Interviewer: What is the starting design, and how does it sit on its target?

The target is a phosphoesterase from Atribacterota: MKVGILSDSHDNLASLRQALDILEKEKVDLILHAGDYVAPFSVELLTRFSIPWEGVLGNNDGEILGIFQKSGGKVNAPFWEGEKNSFRIWISHFYLPAQLAWESRKYNLVVYGHTHEAVIKEENGVFLINPGEVCGLLSGRATLALCDLKEGVAKLIDI

The starting design is an 82-residue minibinder: QVVRFDVEITLKSAEAFPVKKDDGKPIYKLQAEFILKHKDIEEDISVIIFTDKEITEEDIESLVRRIIRRLKESFFKVSIEQ

Folding the sequences together gives this model.
Amino acid sequence: MKVGILSDSHDNLASLRQALDILEKEKVDLILHAGDYVAPFSVELLTRFSIPWEGVLGNNDGEILGIFQKSGGKVNAPFWEGEKNSFRIWISHFYLPAQLAWESRKYNLVVYGHTHEAVIKEENGVFLINPGEVCGLLSGRATLALCDLKEGVAKLIDI
Amino acid sequence: QVVRFDVEITLKSAEAFPVKKDDGKPIYKLQAEFILKHKDIEEDISVIIFTDKEITEEDIESLVRRIIRRLKESFFKVSIEQ
Repeated sequence: MKVGILSDSHDNLASLRQALDILEKEKVDLILHAGDYVAPFSVELLTRFSIPWEGVLGNNDGEILGIFQKSGGKVNAPFWEGEKNSFRIWISHFYLPAQLAWESRKYNLVVYGHTHEAVIKEENGVFLINPGEVCGLLSGRATLALCDLKEGVAKLIDI
Repeated sequence: QVVRFDVEITLKSAEAFPVKKDDGKPIYKLQAEFILKHKDIEEDISVIIFTDKEITEEDIESLVRRIIRRLKESFFKVSIEQ
């Protein structure tokens, strides 16, 4: 299962569109977004895209009702966990919940955002990933992450 | 056998109120602020949840307890030995 991982797209729709085009070309099976969409239109773009996705609220998501509505109720909390194709996944916008979830060894993939700093950490087949920021404004680098859970590899991609 | 982390979760505030939906249907917002603390690391987290069910004051307490329990359960380590 190939997973495309995004976070902190804010209102940079052009960068978000480029990220989605990359993920489509990579034929990912699932998209994860760790929050800070900022505008409901960013969420609308994700919802209308052809690839299934899961997402959480971030700390800069100001139009929260619009984000909830445009996601069809999908984006409703700053954390989410679930199982996709027998892989267990944790997403939280905030760092400490993700670090704790990763240390629990209950998940194959733990994702967070918020810091805008890209991190890929692997230990015994467990991934901890911050994909960096889609918007590219705060770090100066626009990135996403790819994780192939079946092959046990992950990488960062410039947008 | 589960090994638990030493994690402190402190409720700072919780409130719920109705919000206006574009189609006129009622929707309700729970907003809760927590402090998460583990070892020397402390982080403020905001939990915002929307529901189509009205949230009473009694429901706020129940929802907050459930959020705290859910977070702690997510942090429990899986036992390697039986």

Designer: The binder's third strand runs along the target's Pro78 and Phe94, with Ile48 and Phe50 reaching a hydrophobic patch around the target's Ile64. Its second strand covers the target's Leu96, and its helix and following loop extend toward the target's Trp90 and Lys106. All structures and outcomes here come from computation, not from laboratory measurement.

Interviewer: Take the binder with leucine in place of Ile45 and methionine in place of Glu73. What happens?

Designer: Ile45 rests on the target's Phe94, and Glu73's backbone hydrogen-bonds to the target's Lys106. The pair is predicted to be harmful. The mutant has no reliable pose, so the cause is unclear and the starting design remains the running best.

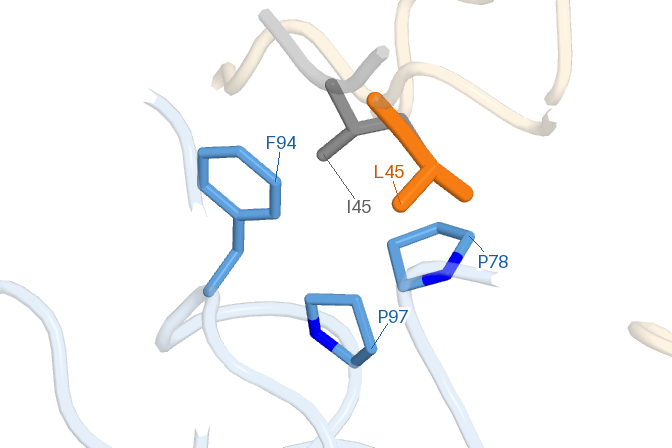
Leucine in place of Ile45 near Pro78, Phe94 and Pro97, with the old side chain gray, the new one orange and target residues blue. Each close-up shows one of several predicted models, with close polar atoms joined by dashes; the description keeps to bonds found in a majority of the models.

Interviewer: And aspartate in place of Ile45, with serine in place of Ile49?

Designer: Ile45 lies against the target's Phe94, while Ile49 grazes its Asn76 and Ala77. This mutant is predicted to be very harmful, and its placement is uncertain. Two polar substitutions may spoil the strand's hydrophobic packing.

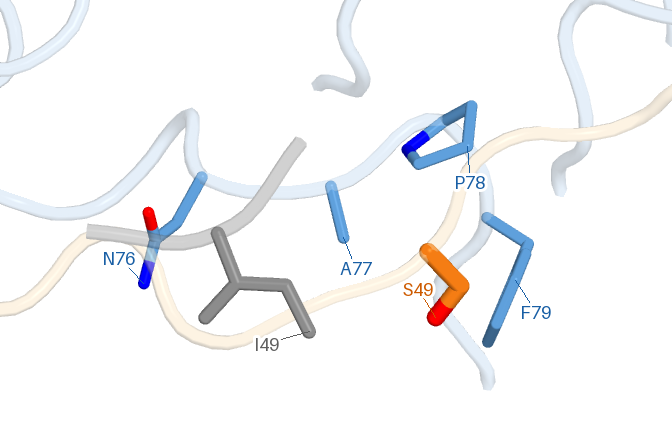
Serine in place of Ile49, overlaid on the earlier pose beside the target's Asn76, Ala77, Pro78 and Phe79.

Interviewer: What about glutamine in place of Lys29 and valine in place of Ile48?

Designer: Lys29 has no stable contact, and Ile48 packs against the target's Leu57 and Ile64. Together they are predicted to be very helpful, making this the running best. Val48 keeps both partners, Gln29 brushes Ile64, and the binder's Ile45 gains the target's Pro97, though polar bonds to the target's Glu81 disappear. A smaller side chain may let the strand settle, but neither replacement can take sole credit.

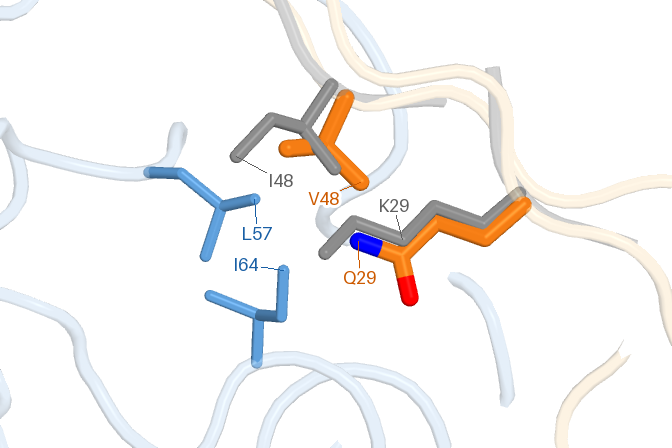
Valine in place of Ile48 and glutamine in place of Lys29, with the target's Leu57 and Ile64.

Interviewer: How does valine in place of Ile49 fare?

Designer: Ile49 only skims the target's Asn76. Shortening it is predicted to be harmful. Valine skims the same residue, but backbone bonds to the target's Ser104 and Lys106 are lost, perhaps through a shift in the pose.

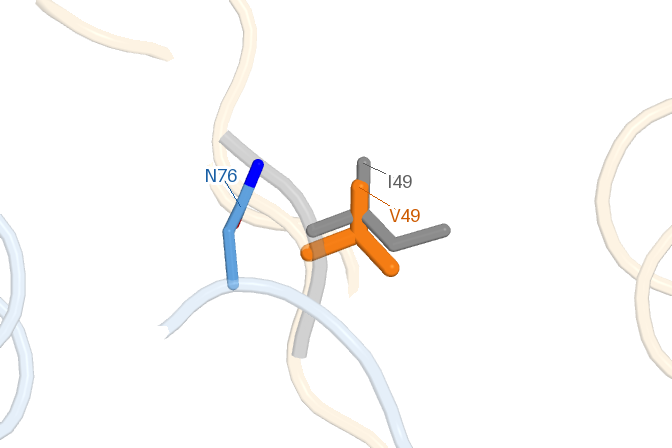
Valine in place of Ile49, beside the target's Asn76.

Interviewer: And phenylalanine in place of Ile9?

Designer: Ile9, in the first strand, has no regular partner on the target. The replacement is predicted to be helpful and joins the running best. Phe9 has no partner either, so the effect is probably indirect. Elsewhere, the binder's Ile45 picks up the target's Pro78, and Asp22's backbone bonds to the target's Gln69.

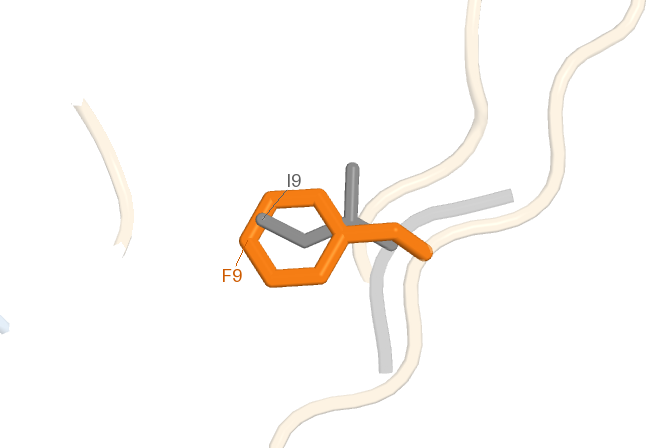
Phenylalanine in place of Ile9, with no target residue close enough to draw.

Interviewer: Suppose we put serine in place of Asp22 and alanine in place of Ser74?

Designer: Asp22 has that bond to Gln69, and Ser74 both touches and hydrogen-bonds to the target's Trp90. The combination is predicted to be harmful. Ser22 hardly reaches Gln69. Ala74 still touches Trp90 and gains a backbone bond to the target's Ser104, but has no hydroxyl for Trp90. Either lost bond could matter.

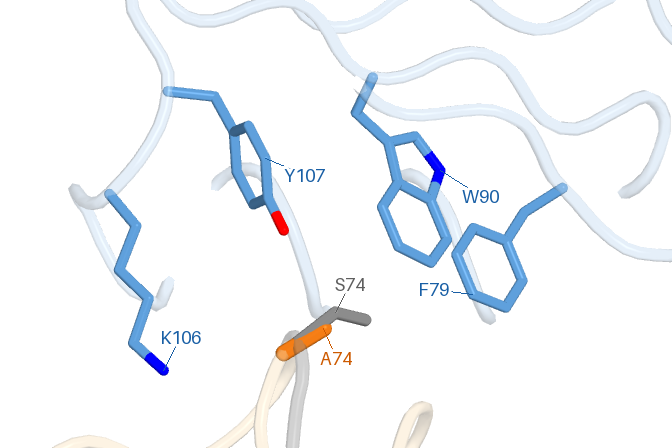
Alanine in place of Ser74, among the target's Phe79, Trp90, Lys106 and Tyr107.

Interviewer: What of asparagine in place of Leu36, with methionine in place of Ser74?

Designer: Leu36 covers the target's Leu96 and Pro97, and Ser74 bonds to its Trp90. These replacements are predicted to be very harmful, leaving no dependable pose. Asparagine may suit that oily surface poorly, or methionine may crowd Trp90.

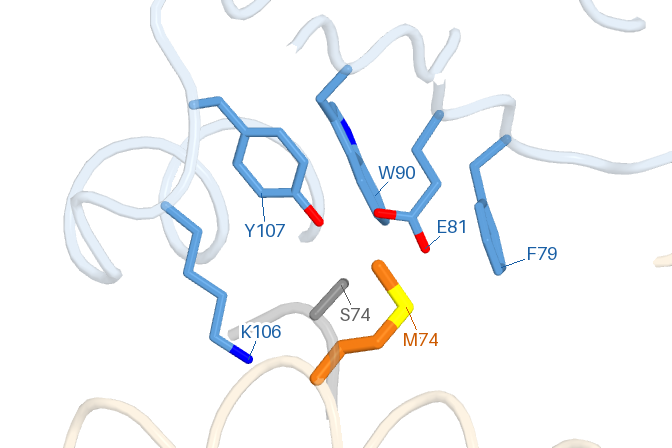
Methionine in place of Ser74, near the target's Phe79, Glu81, Trp90 and Lys106.

Interviewer: How about asparagine in place of Asp59 and methionine in place of Val78?

Designer: Both are loop residues with no consistent target contact in the running best. The pair is predicted to be helpful, and both carry forward. Met78 lies against the target's Arg105 and Lys106 and bonds backbone to backbone with its Ser104. The binder's Arg4 also gains a salt bridge to the target's Glu103. Methionine's reach may anchor the loop, though Asn59 could contribute without touching the target.

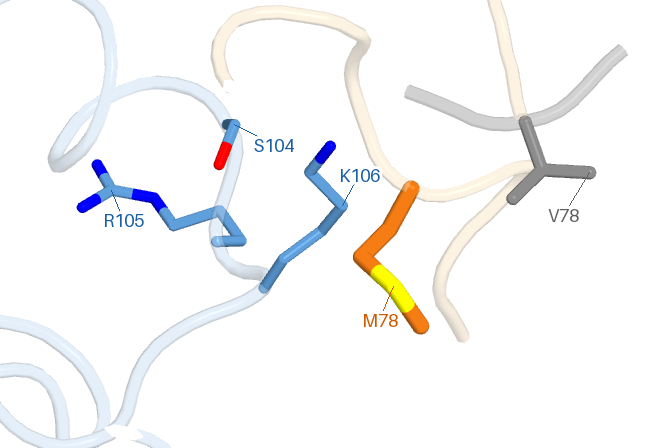
Methionine in place of Val78 by the target's Ser104, Arg105 and Lys106, with the old binder overlaid on the new pose.

Interviewer: And lysine in place of Glu43, with aspartate in place of Glu73?

Designer: Glu43 nestles against the target's Phe94, Tyr95 and Leu96, hydrogen-bonding to the backbone of the latter two. Glu73's backbone bonds to the target's Lys106. The mutant is predicted to be very harmful and has no trustworthy pose. Lysine cannot accept hydrogen bonds as glutamate does, a plausible cause, although Asp73 may share the blame.

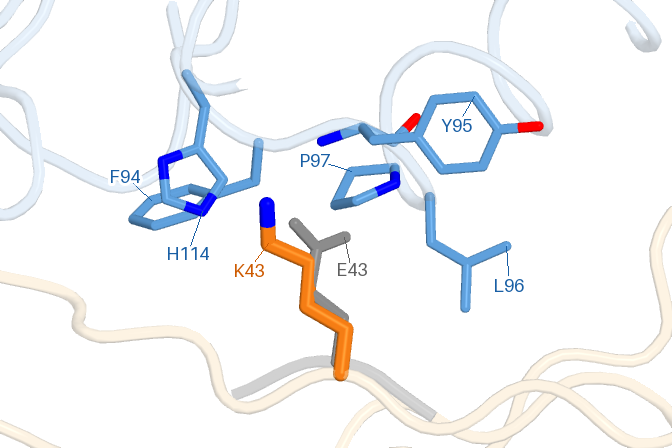
Lysine in place of Glu43, overlaid on the earlier pose near the target's Phe94, Tyr95, Leu96 and His114.

Interviewer: What follows from methionine in place of Ile45 and valine in place of Ser79?

Designer: Ile45 now sits among the target's Pro78, Phe94 and Pro97, while the binder's Ser79 has no lasting contact. This pairing is predicted to be harmful. Met45 keeps only Phe94 and Val79 finds no partner, so poorer packing on the prolines may be involved.

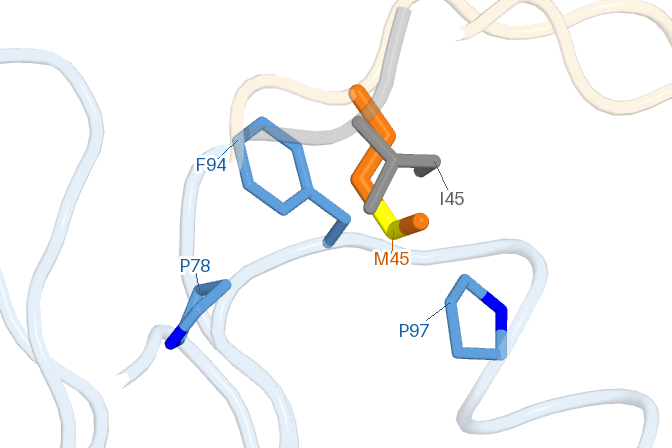
Methionine in place of Ile45, with the target's Pro78, Phe94 and Pro97.

Interviewer: And valine in place of Ser79 alone?

Designer: That serine has no fixed hold on the target, yet replacing it is predicted to be harmful. Valine gains no contact, and the binder's Val48 loses its packing and backbone bond with the target's Ala77. Local contacts don't explain this.

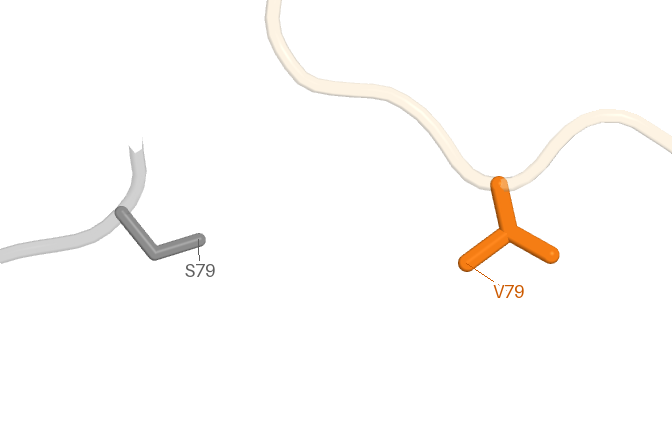
Valine in place of Ser79, with the old binder overlaid on the new pose and no target residue close enough to draw.

Interviewer: What if isoleucine in place of Leu71 accompanies valine in place of Ser79?

Designer: Leu71, in the helix, packs against the target's Phe79 and Trp90, whereas Ser79 lacks a partner. Together the replacements are predicted to be very harmful. Ile71 keeps Phe79 but loses Trp90, and Val79 grazes the target's Leu100. The drop exceeds that with Val79 alone, suggesting that isoleucine's branching fits this helical site poorly.

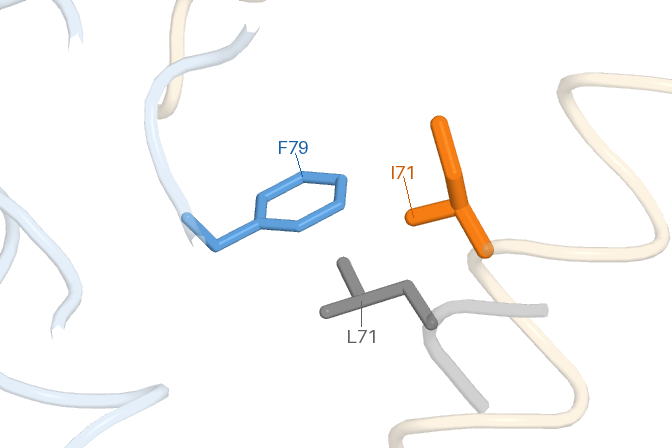
Isoleucine in place of Leu71 beside the target's Phe79, with the old binder overlaid on the new pose.

Interviewer: What does methionine in place of Ile45 do by itself?

Designer: Ile45 spans the target's Pro78, Phe94 and Pro97. The single replacement is predicted to be harmful. Methionine misses Pro78, and the binder's Val48 again lets go of the target's Ala77. Compact, beta-branched isoleucine probably holds this strand in position better.

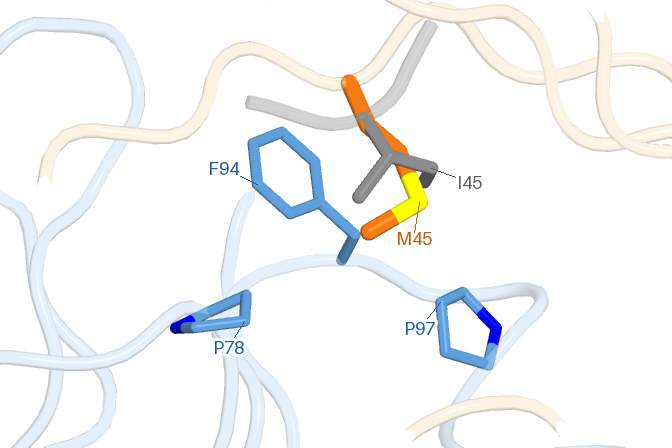
Methionine in place of Ile45, near the target's Pro78, Phe94 and Pro97.

Interviewer: And methionine in place of Ile45 with phenylalanine in place of Ile80?

Designer: Ile45 has the same partners, and Ile80 has no steady one. This too is predicted to be harmful. Phe80 makes no stable contact and Met45 misses the target's Pro78, so the methionine may account for the decline.

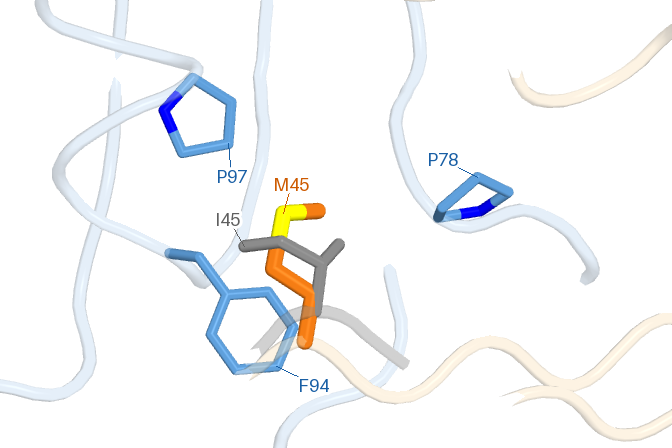
Methionine in place of Ile45, beside the target's Pro78, Phe94 and Pro97.

Interviewer: What about asparagine in place of Glu33 with methionine in place of Ile45?

Designer: Glu33 doesn't regularly meet the target, unlike Ile45 on its patch. The mutant is predicted to be harmful. Asn33 adds no contact, and Met45 keeps only the target's Phe94 and Pro97, probably reflecting the same misfit.

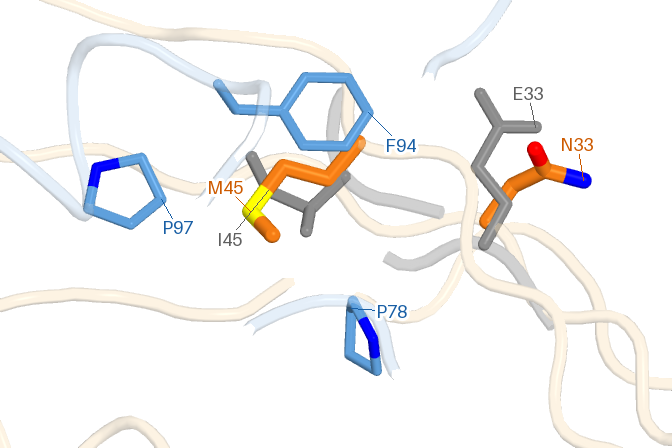
Methionine in place of Ile45 and asparagine in place of Glu33, with the target's Pro78, Phe94 and Pro97.

Interviewer: And lysine in place of Val19 with methionine in place of Ile45?

Designer: Val19 rests on the target's Leu65, and Ile45 on its Phe94 and neighboring prolines. These are predicted to be harmful together. Lys19 scarcely reaches Leu65 and Met45 loses Pro78. Since methionine hurts alone, lysine's share is uncertain.

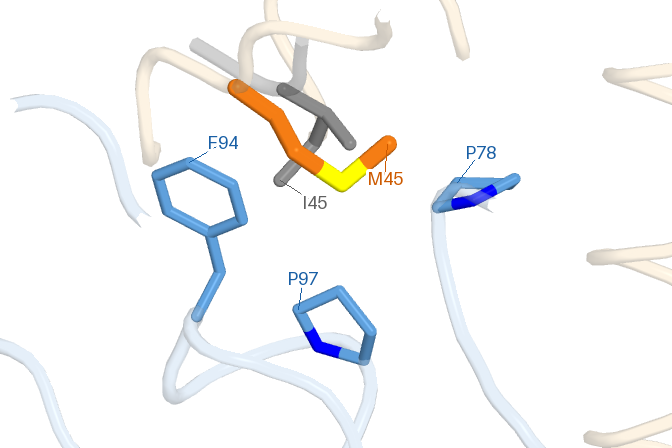
Methionine in place of Ile45, shown against the target's Pro78, Phe94 and Pro97.

Interviewer: How do isoleucine in place of His38 and leucine in place of Ser46 fare?

Designer: His38 lies on the target's Leu96 and Leu100, and Ser46 on its Phe94. The pair is predicted to be very harmful. Both new side chains keep those partners, but bonds from the binder's Gln1 to the target's Lys106 and from Ser74 to the target's Trp90 vanish. Leucine's bulk might displace the binder, though the contacts don't settle it.

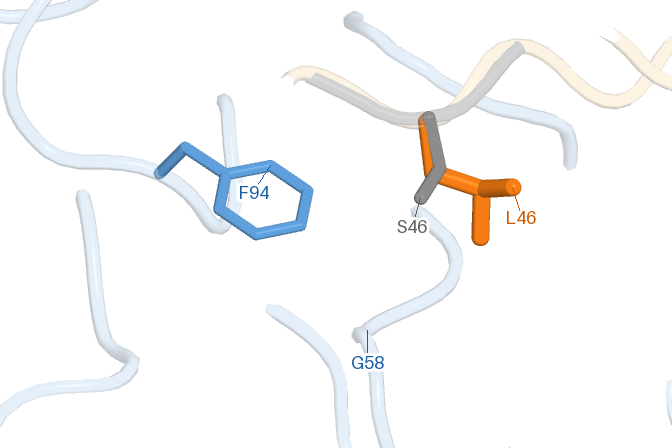
Leucine in place of Ser46, near the target's Gly58 and Phe94.

Interviewer: And arginine in place of Ile41?

Designer: Ile41 packs against the target's Leu96. The replacement is predicted to be harmless, with essentially no change, and the running best stands. Arginine keeps Leu96 while also touching and hydrogen-bonding to the target's Tyr95. Its long aliphatic stem probably stands in for isoleucine.

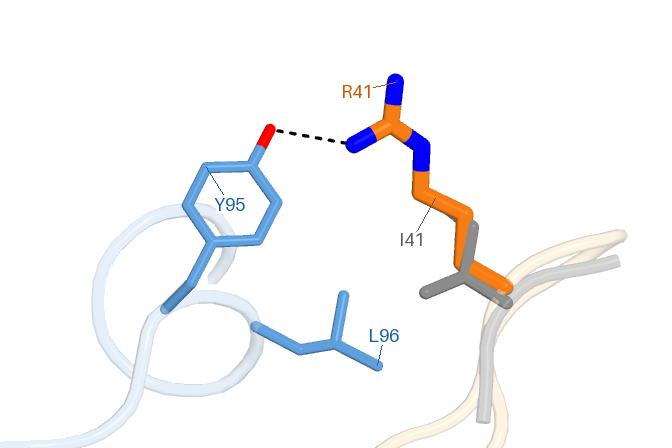
Arginine in place of Ile41, with the target's Tyr95 and Leu96.

Interviewer: Which design comes out best overall?

Designer: The one carrying Phe9, Gln29, Val48, Asn59 and Met78. It is predicted to be far better than the start, with a confidently modelled interface.

Its sequence is: QVVRFDVEFTLKSAEAFPVKKDDGKPIYQLQAEFILKHKDIEEDISVVIFTDKEITEENIESLVRRIIRRLKESFFKMSIEQ

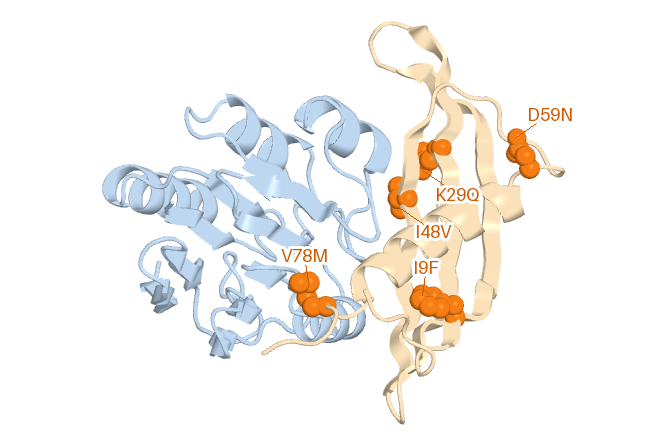
The whole final complex, with the target pale blue, the binder pale orange and side chains that differ from the start as orange spheres.

Interviewer: So what does this target want from a binder?

Designer: The predictions favor a closely fitted hydrophobic strand: Ile45 against the target's Pro78, Phe94 and Pro97, and Val48 and Phe50 on the patch around its Ile64, with Ile49 retained between them. They favor Leu36 over the target's Leu96, Glu43 bonding to the backbone there, Leu71 and a small, hydrogen-bonding Ser74 at the target's Trp90, and Met78 along its Arg105 and Lys106. Support for many of these comes only from paired replacements. Away from the interface, Phe9 helps, while position 41, which does touch the target, tolerates arginine.

In the binder, the predictions argue against methionine at 45 and valine at 49 or 79. Less directly, they discourage isoleucine at 71, charge reversal at 43, polar residues at 36 or 45, and added bulk at 46 or 74.